# Fitting a minibinder to a Uma2 family endonuclease

The target, a Uma2 family endonuclease from Micromonosporaceae, poses a mixed chemical problem. Its site combines nonpolar side chains, a strand with backbone groups available for hydrogen bonding, and polar residues nearby. A binder must cover the greasy surface without leaving buried polar groups short of partners.

Target sequence: MLDRYDAGMSSEAVGRYMPPVVTLDDLTAMMAADEHHRYEISPEGVLSIMPPPGYAHAIIATRLMVWLAQGGTPADRIAQAVGLRIPGRNGGVGGRIPDLVVWSKPQSDGVWLPVEDVLLVVEIISPGSEGVDTVTKRSEYAAAGIPQYWMIEQDQAQTVTMHHLDGGQYVVRATMPLAWVLNTRAAEHDLG

Starting binder, 63 residues: MLKVTIYSRYDPAFDDPDIEEEEKEKTITVWLPNIEAFKEYVHEEYNRPSPYYTILVEEVPDQ

Computed backbone of the complex, before any changes:
Amino acid sequence: MLDRYDAGMSSEAVGRYMPPVVTLDDLTAMMAADEHHRYEISPEGVLSIMPPPGYAHAIIATRLMVWLAQGGTPADRIAQAVGLRIPGRNGGVGGRIPDLVVWSKPQSDGVWLPVEDVLLVVEIISPGSEGVDTVTKRSEYAAAGIPQYWMIEQDQAQTVTMHHLDGGQYVVRATMPLAWVLNTRAAEHDLG
Amino acid sequence: MLKVTIYSRYDPAFDDPDIEEEEKEKTITVWLPNIEAFKEYVHEEYNRPSPYYTILVEEVPDQ
């Protein structure tokens, strides 16, 4: 009986989790010393150093914040560039800094906030940085249980892809230009 | 001992447009004694406006 140890071992106990060499506390210290970059780390421990956003990126973020507030979202439910603790399927914890986060209720202060009250994460994709990073973050946010993830491209239409969590995976519920989104009301998207 | 692998991609906002095609995506490996040395290395080398970097840090046996 005991020589078949696997009978009592869950898949989580098979040693998928390896503590990361670089921790969220390390990232906090690194960002405190670096005035130019945001630092993120995947739940698997892959570090990213990201350049400052450009003007077009910043304006998209501003328009979304204004739209949310005009639609009645309380200001203490909306933040830019705030870190989230991203629990991974492997038991590790990553840190991501989405361009915009909407919460269902106010949060306690901190650098890396938990995800259970997050309603929406928005990522504005810089030209030339699409691809694997976008796919990876989408999977991470779904695994973390975040109900909505909006990806915004900086193409001519500023295409918004609205993902909704369904059964542990995102499904695309809508794709439209940012201008069309801004002509809807935030309440139409289950944002509080 | 830490094995640090740094992946970088060409970004026209930060890189010389005349750079050769094979230099547009680069991989650099650096060996550093510990996490404090790693944090100092990143500060010394990347504390300025710069393109996107992906970094893998692996703990390896000391020599």
């Amino acid at each position: 009986m005991l020589d078949r140890y696997d009978a009592g071992m869950s898949s989580e106990a098979v040693g998928r989790y390896m503590p990361p060499v670089v921790t969220l506390d390390d990232l906090t210290a690194m960002m405190a010393a670096d005035e130019h970059h945001r630092y993120e780390i995947s739940p698997e421990g892959v570090l990213s150093i990201m350049p400052p956003p450009g003007y077009a990126h910043a304006i998209i973020a501003t328009r979304l914040m204004v739209w949310l507030a005009q639609g009645g979202t309380p200001a203490d439910r909306i933040a830019q560039a705030v870190g989230l603790r991203i629990p991974g399927r492997n038991g590790g914890v990553g840190g991501r800094i989405p361009d915009l986060v909407v919460w269902s209720k106010p949060q306690s202060d901190g650098v890396w906030l938990p995800v259970e009250d997050v309603l929406l994460v928005v990522e504005i994709i810089s030209p030339g940085s699409e691809g694997v990073d976008t796919v990876t973050k989408r999977s991470e946010y779904a695994a973390a249980g975040i109900p909505q993830y909006w990806m915004i491209e900086q193409d001519q239409a500023q295409t918004v892809t609205m993902h909704h969590l369904d059964g542990g995976q995102y499904v695309v519920r809508a794709t439209m230009p940012l201008a069309w989104v801004l002509n809807t009301r935030a309440a139409e998207h289950d944002l509080g | 001992m830490l094995k640090v692998t740094i992946y970088s991609r060409y970004d026209p906002a930060f890189d010389d447009p005349d750079i050769e095609e094979e230099e547009k995506e680069k991989t650099i490996t650096v060996w550093l004694p510990n996490i404090e040395a790693f944090k100092e290395y990143v500060h010394e080398e990347y504390n300025r406006p710069s393109p996107y970097y992906t970094i893998l840090v692996e703990e390896v046996p000391d020599q």

All structures here are predicted, and every binding outcome is computed from them rather than measured.

In the starting model, binder strand 3 pairs with the target's strand through backbone hydrogen bonds from Y53 to target I49 and from I55 to target L47. Binder helix 1 lies across target V22, D26, M30 and A33. Each design is compared with the reference, the best sequence so far.

## Helix 1 and the loop that follows

S50N, in the binder loop leading into strand 3, leaves predicted affinity about the same. Serine hydrogen-bonds to target H37, whereas the longer asparagine finds no lasting partner. Binder P49 also loses target H36, and binder Y52 loses target S48. These contacts appear to be dispensable, and the starting design remains the reference.

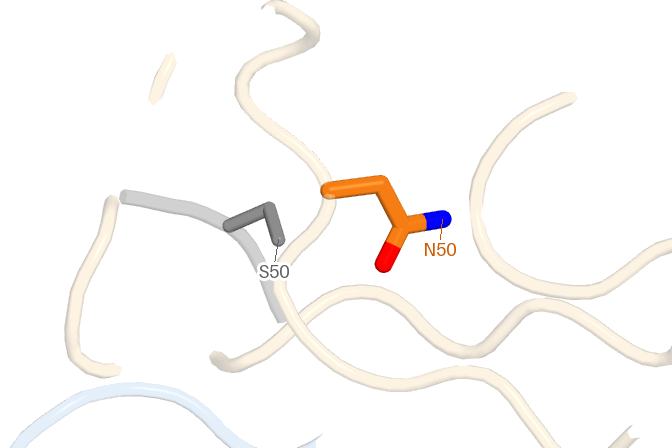
S50N, with the old binder laid onto the new pose and no target residue near enough to draw; close-ups show old side chains in gray, new ones in orange and target residues in blue. Throughout, dashed lines are the polar contacts of just the one model drawn; a bond that most other predictions lack is treated as absent in the text.

I35S, in binder helix 1, sharply decreases predicted affinity. Isoleucine rests against target V22, but the serine variant cannot be placed reliably on the target, so its contacts are unknown. A small hydroxyl side chain is probably a poor substitute for a branched hydrocarbon beside valine. I35 stays.

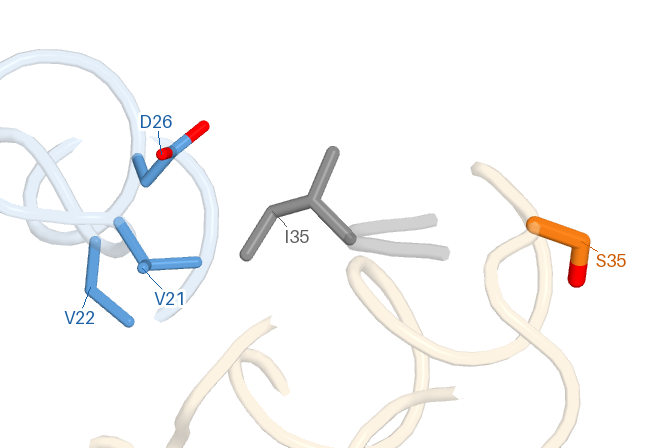
I35S, with the variant laid onto the earlier design's pose beside target V21, V22 and D26.

Y46L, in the loop after the helix, is predicted to stabilize the complex greatly. The tyrosine residue makes a backbone hydrogen bond to target H37, while leucine has no persistent target contact. Binder F38, P49 and S50 also lose their respective contacts with target M30, H36 and H37. These losses do not explain the gain, although a smaller nonpolar residue may let the loop settle more comfortably. This design becomes the reference.

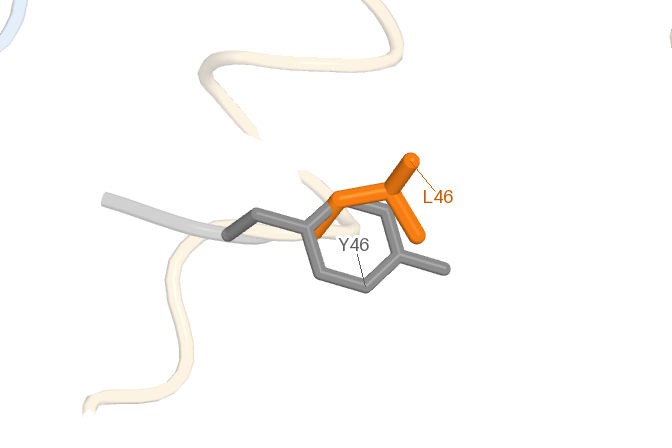
Y46L, with no target residue close enough to be drawn.

With S50G added, predicted affinity increases. In this background serine only grazes target P51, and glycine does the same. Since the contacts are unchanged, the benefit may come from glycine's access to backbone angles that other residues find strained. G50 is carried forward with L46.

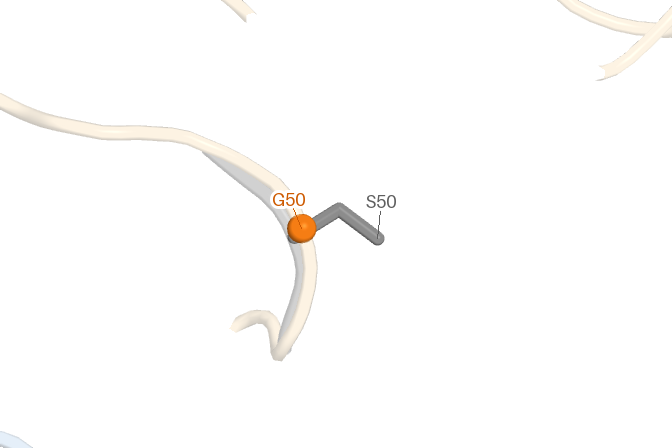
S50G, with no target residue within drawing distance.

## Aromatic side chains on strand 3 and helix 1

Y52F, on binder strand 3, has little effect on predicted affinity. Both rings lie against target M50 and P51, but phenylalanine lacks the hydroxyl and loses a hydrogen bond to target S126. That bond seems to add little, as is common where water can take a partner's place. The reference keeps Y52.

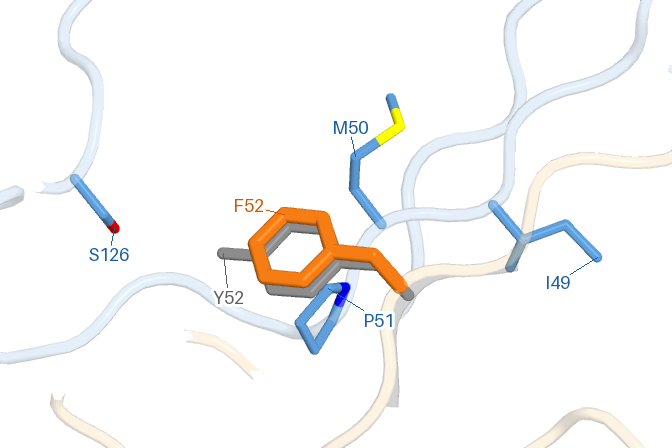
Y52F beside target I49, M50, P51 and S126.

The opposite chemical change in helix 1, F38Y, is predicted to destabilize the complex severely. Phenylalanine sits against target V22 and L47; tyrosine keeps V22 but trades L47 for M30. Binder V42 shifts from target Y39 to L47, and binder I35 loses its packing against target V22. The likely inference is that a hydroxyl fits poorly in this nonpolar cluster and disturbs the seating of the helix. F38 is retained.

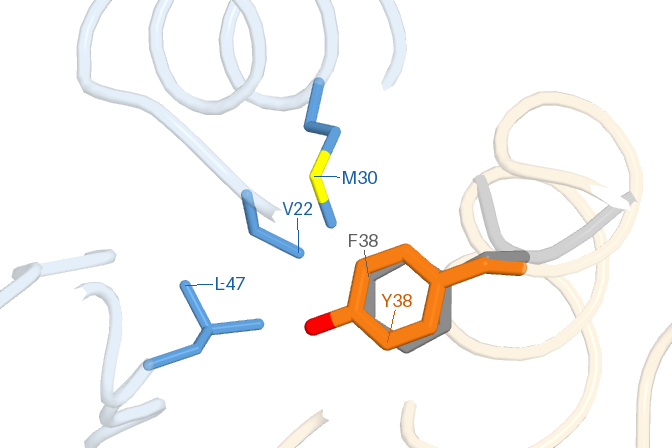
F38Y among target V22, M30 and L47.

## The loop after strand 1 and the valine patch

D11L, in the loop after binder strand 1, neither raises nor lowers predicted affinity appreciably. Aspartate skims target S126 and P127, while leucine settles against G128 and S129. Glycine and serine offer little hydrophobic surface, which may be why closer contact earns nothing. The mutation is not kept.

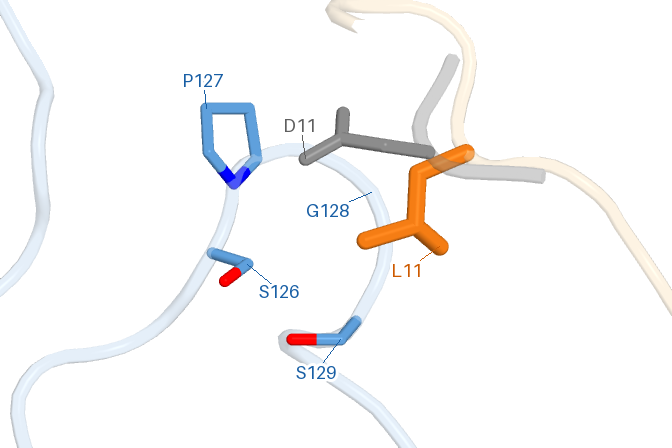
D11L next to target S126, P127, G128 and S129.

Predicted affinity also holds steady with A13S in the same loop. Alanine and serine both just reach target P127, so the added hydroxyl apparently has little to gain or disturb. The reference is unchanged.

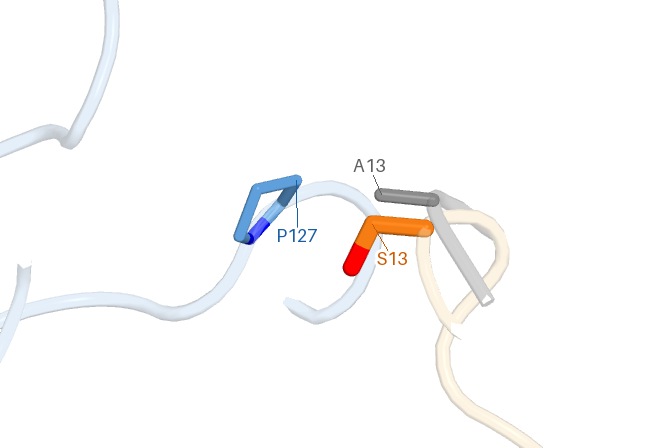
A13S near target P127.

Together, D11E, I35L and E59R decrease predicted affinity. In the binder loop, E11 turns a glancing contact with target S126 into packing and a hydrogen bond. On strand 3, residue 59 only brushes target V21 with either charge. In the helix, isoleucine's packing against target V22 and D26 gives way to leucine's faint contact with V21, V22 and D26. This loosening is a plausible cause, consistent with I35S, but none of the three mutations is tested alone. All are dropped.

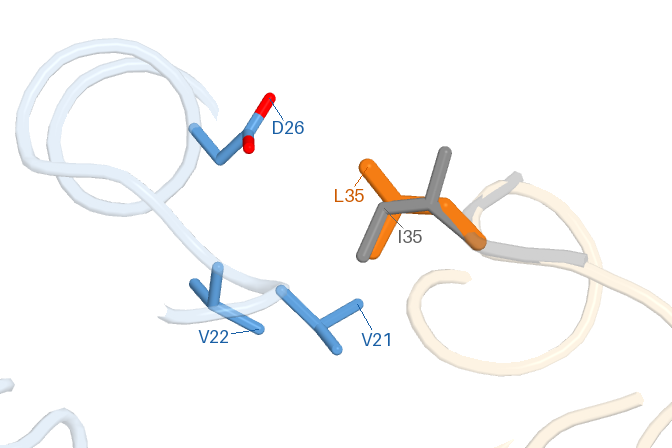
I35L beside target V21, V22 and D26.

## The start of strand 3

Y52T leaves the predicted stability of the complex essentially unchanged. Threonine keeps the contact with target M50 but gives up tyrosine's packing against P51 and its hydrogen bond to S126. A ring therefore seems unnecessary here, and threonine's preference for strands may offset the lost surface. Y52 remains in the reference.

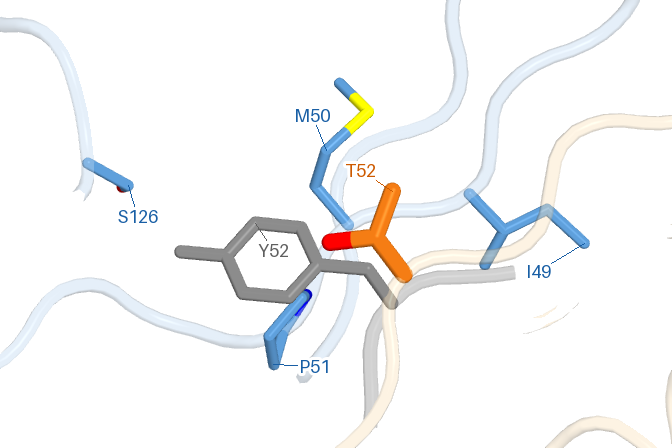
Y52T with target I49, M50, P51 and S126.

The combination of binder mutations W31Y, P51F and Y53H is predicted to stabilize the complex. Residue 31, on strand 2, has no lasting target contact in either form. Binder P51 lightly touches target I49 and P51, and phenylalanine extends that light contact to M50. H53 preserves tyrosine's backbone hydrogen bond and packing with target I49. Elsewhere, binder F14 regains contact with target P51, while binder R48 loses its backbone hydrogen bond to target H37. The gain cannot be assigned to one mutation, and all three enter the new reference.

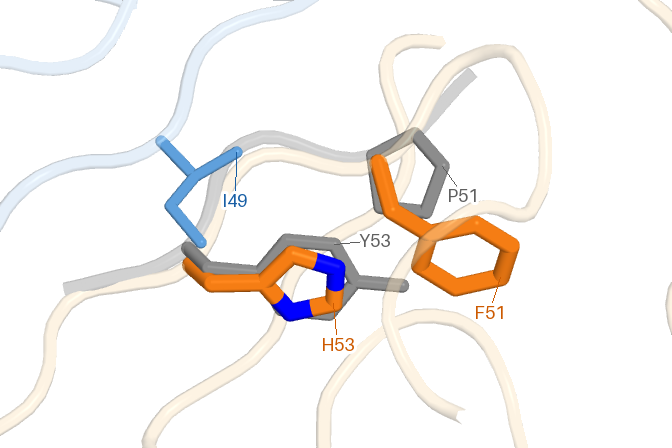
Binder mutations Y53H and P51F with target I49.

From this reference, F51E decreases predicted affinity. Glutamate still grazes target I49 and P51 but no longer reaches M50. A charge is probably less suited than a ring to the margin of this nonpolar patch, and F51 stays.

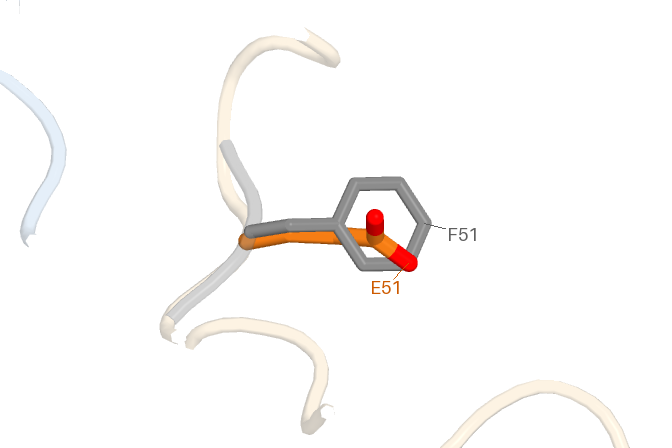
F51E, with no target residue near enough to show.

Predicted affinity falls steeply when G50S, F51M and Y52P come together. Binder residues 50 and 51 lose their light target contacts, residue 52 keeps target P51 but loses M50, and binder H43 parts from target A33. Proline restricts the backbone and lacks an amide hydrogen, so it may distort the strand, while G50S undoes an earlier gain. The individual shares are unresolved, and the design is set aside.

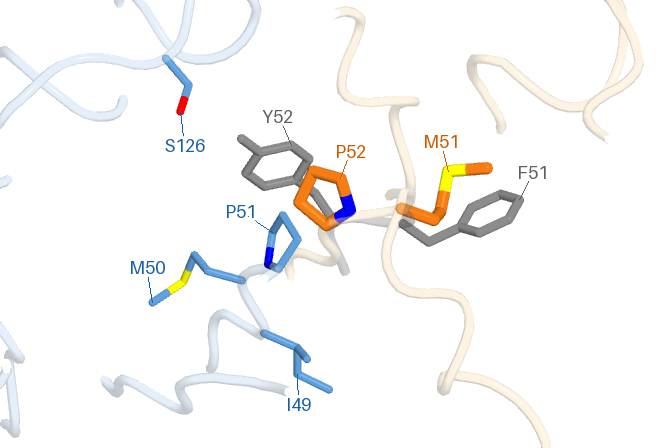
Y52P and F51M near target I49, M50, P51 and S126.

F51V is predicted to destabilize the complex. Valine keeps marginal contact with target I49 and P51 but misses M50, and binder F14 no longer rests on target P51. Being nonpolar is apparently insufficient at this position, where reach may matter too. The reference again keeps F51.

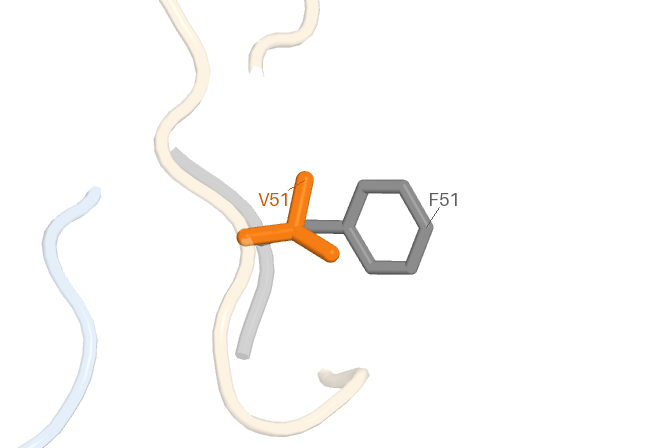
F51V, with no target residue in drawing range.

## Around target I49 to P52

L46E, in the loop after binder helix 1, decreases predicted affinity. In the current reference leucine brushes target I49. Glutamate makes no consistent contact, and binder V42 loses its packing against target Y39. Taken with Y46L, this suggests that a medium-sized aliphatic residue suits the position better than a charge or a phenol ring. L46 is kept.

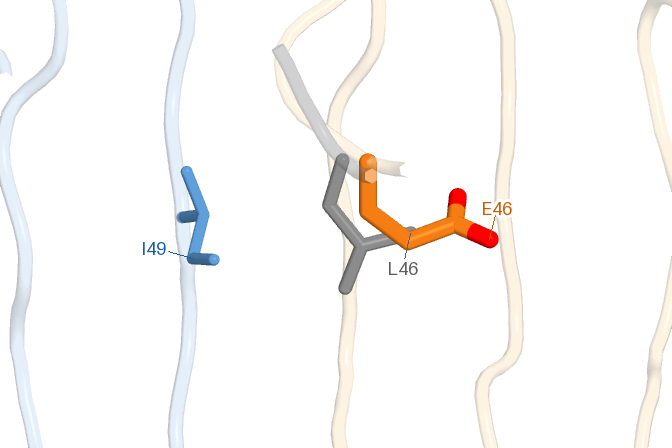
L46E near target I49.

F51M on its own is predicted to be roughly neutral. Methionine grazes target I49 and P51 and loses the light contact with M50, just as glutamate and valine do, so that loss cannot by itself explain their results. A large nonpolar side chain is the feature that best fits the series. The result also suggests that methionine is not the main problem in the G50S, F51M and Y52P design. The reference stands.

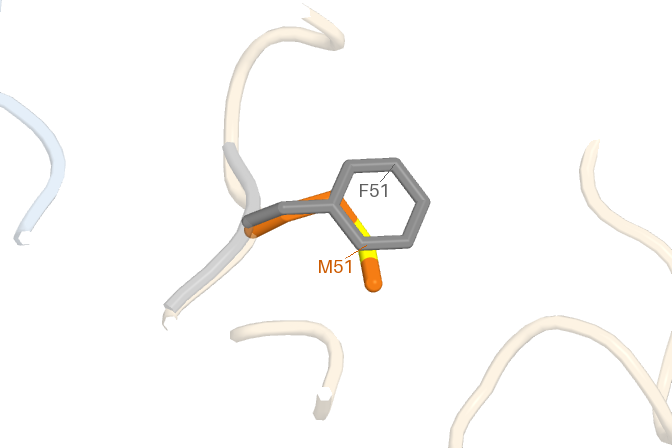
F51M, with no target residue close enough to appear.

With F14W, in the loop after binder strand 1, predicted affinity stays about level. Phenylalanine lies against target P51, and the larger tryptophan covers P52 as well. The extra contact brings no clear benefit, for reasons the contacts do not reveal, and F14 remains.

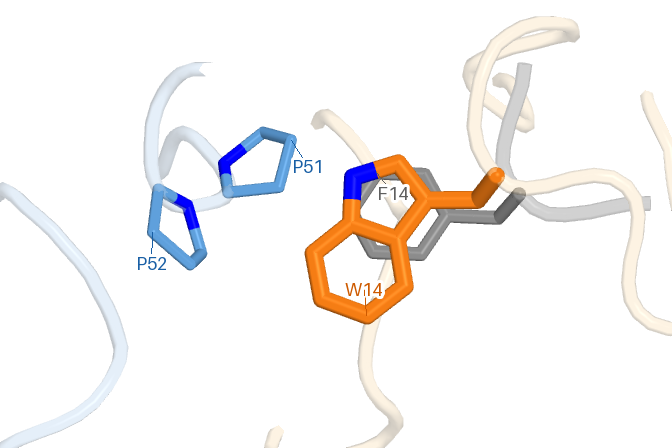
F14W against target P51 and P52.

## The whole interface

The best design overall carries W31Y, Y46L, S50G, P51F and Y53H. Its predicted affinity is far higher than that of the start, and its interface is modelled with confidence.

Final sequence: MLKVTIYSRYDPAFDDPDIEEEEKEKTITVYLPNIEAFKEYVHEELNRPGFYHTILVEEVPDQ

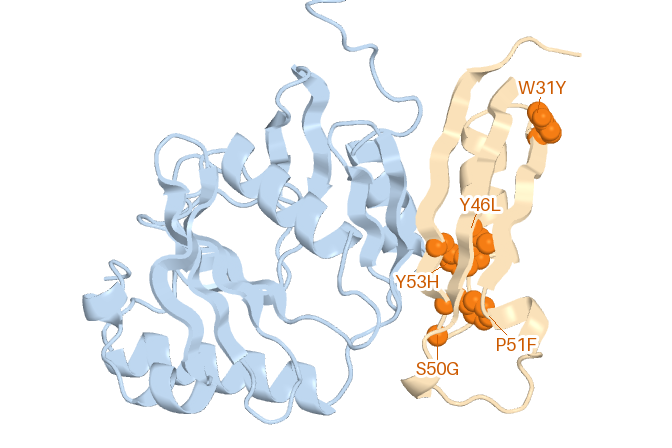
The final complex, with the target in pale blue, the binder in pale orange and side chains that differ from the start as orange spheres.

The predictions favor a binder that pairs with the target's strand and covers the neighboring nonpolar surface. Binder H53 and I55 supply backbone hydrogen bonds and packing at target I49 and L47, while binder L2 and V57 cover target V21. On helix 1, they favor isoleucine at 35 and phenylalanine at 38 against target V22. The model also places binder V42 against target M30 and Y39, binder H43 against target A33, and binder K39 in a salt bridge with target D26, while binder R9 hydrogen-bonds to the backbone of target G128. No mutation tests those four positions.

At the margins, the predictions favor leucine at binder position 46, glycine at 50 and a large nonpolar residue, phenylalanine or methionine, at 51, even though these make little direct contact. Position 52 accepts tyrosine, phenylalanine or threonine, and extra packing from 11 or 14 brings no evident reward. The changes to avoid are serine at 35, a hydroxyl on the ring at 38, glutamate at 46 or 51, a short valine at 51 and, less certainly, leucine at 35 and proline at 52.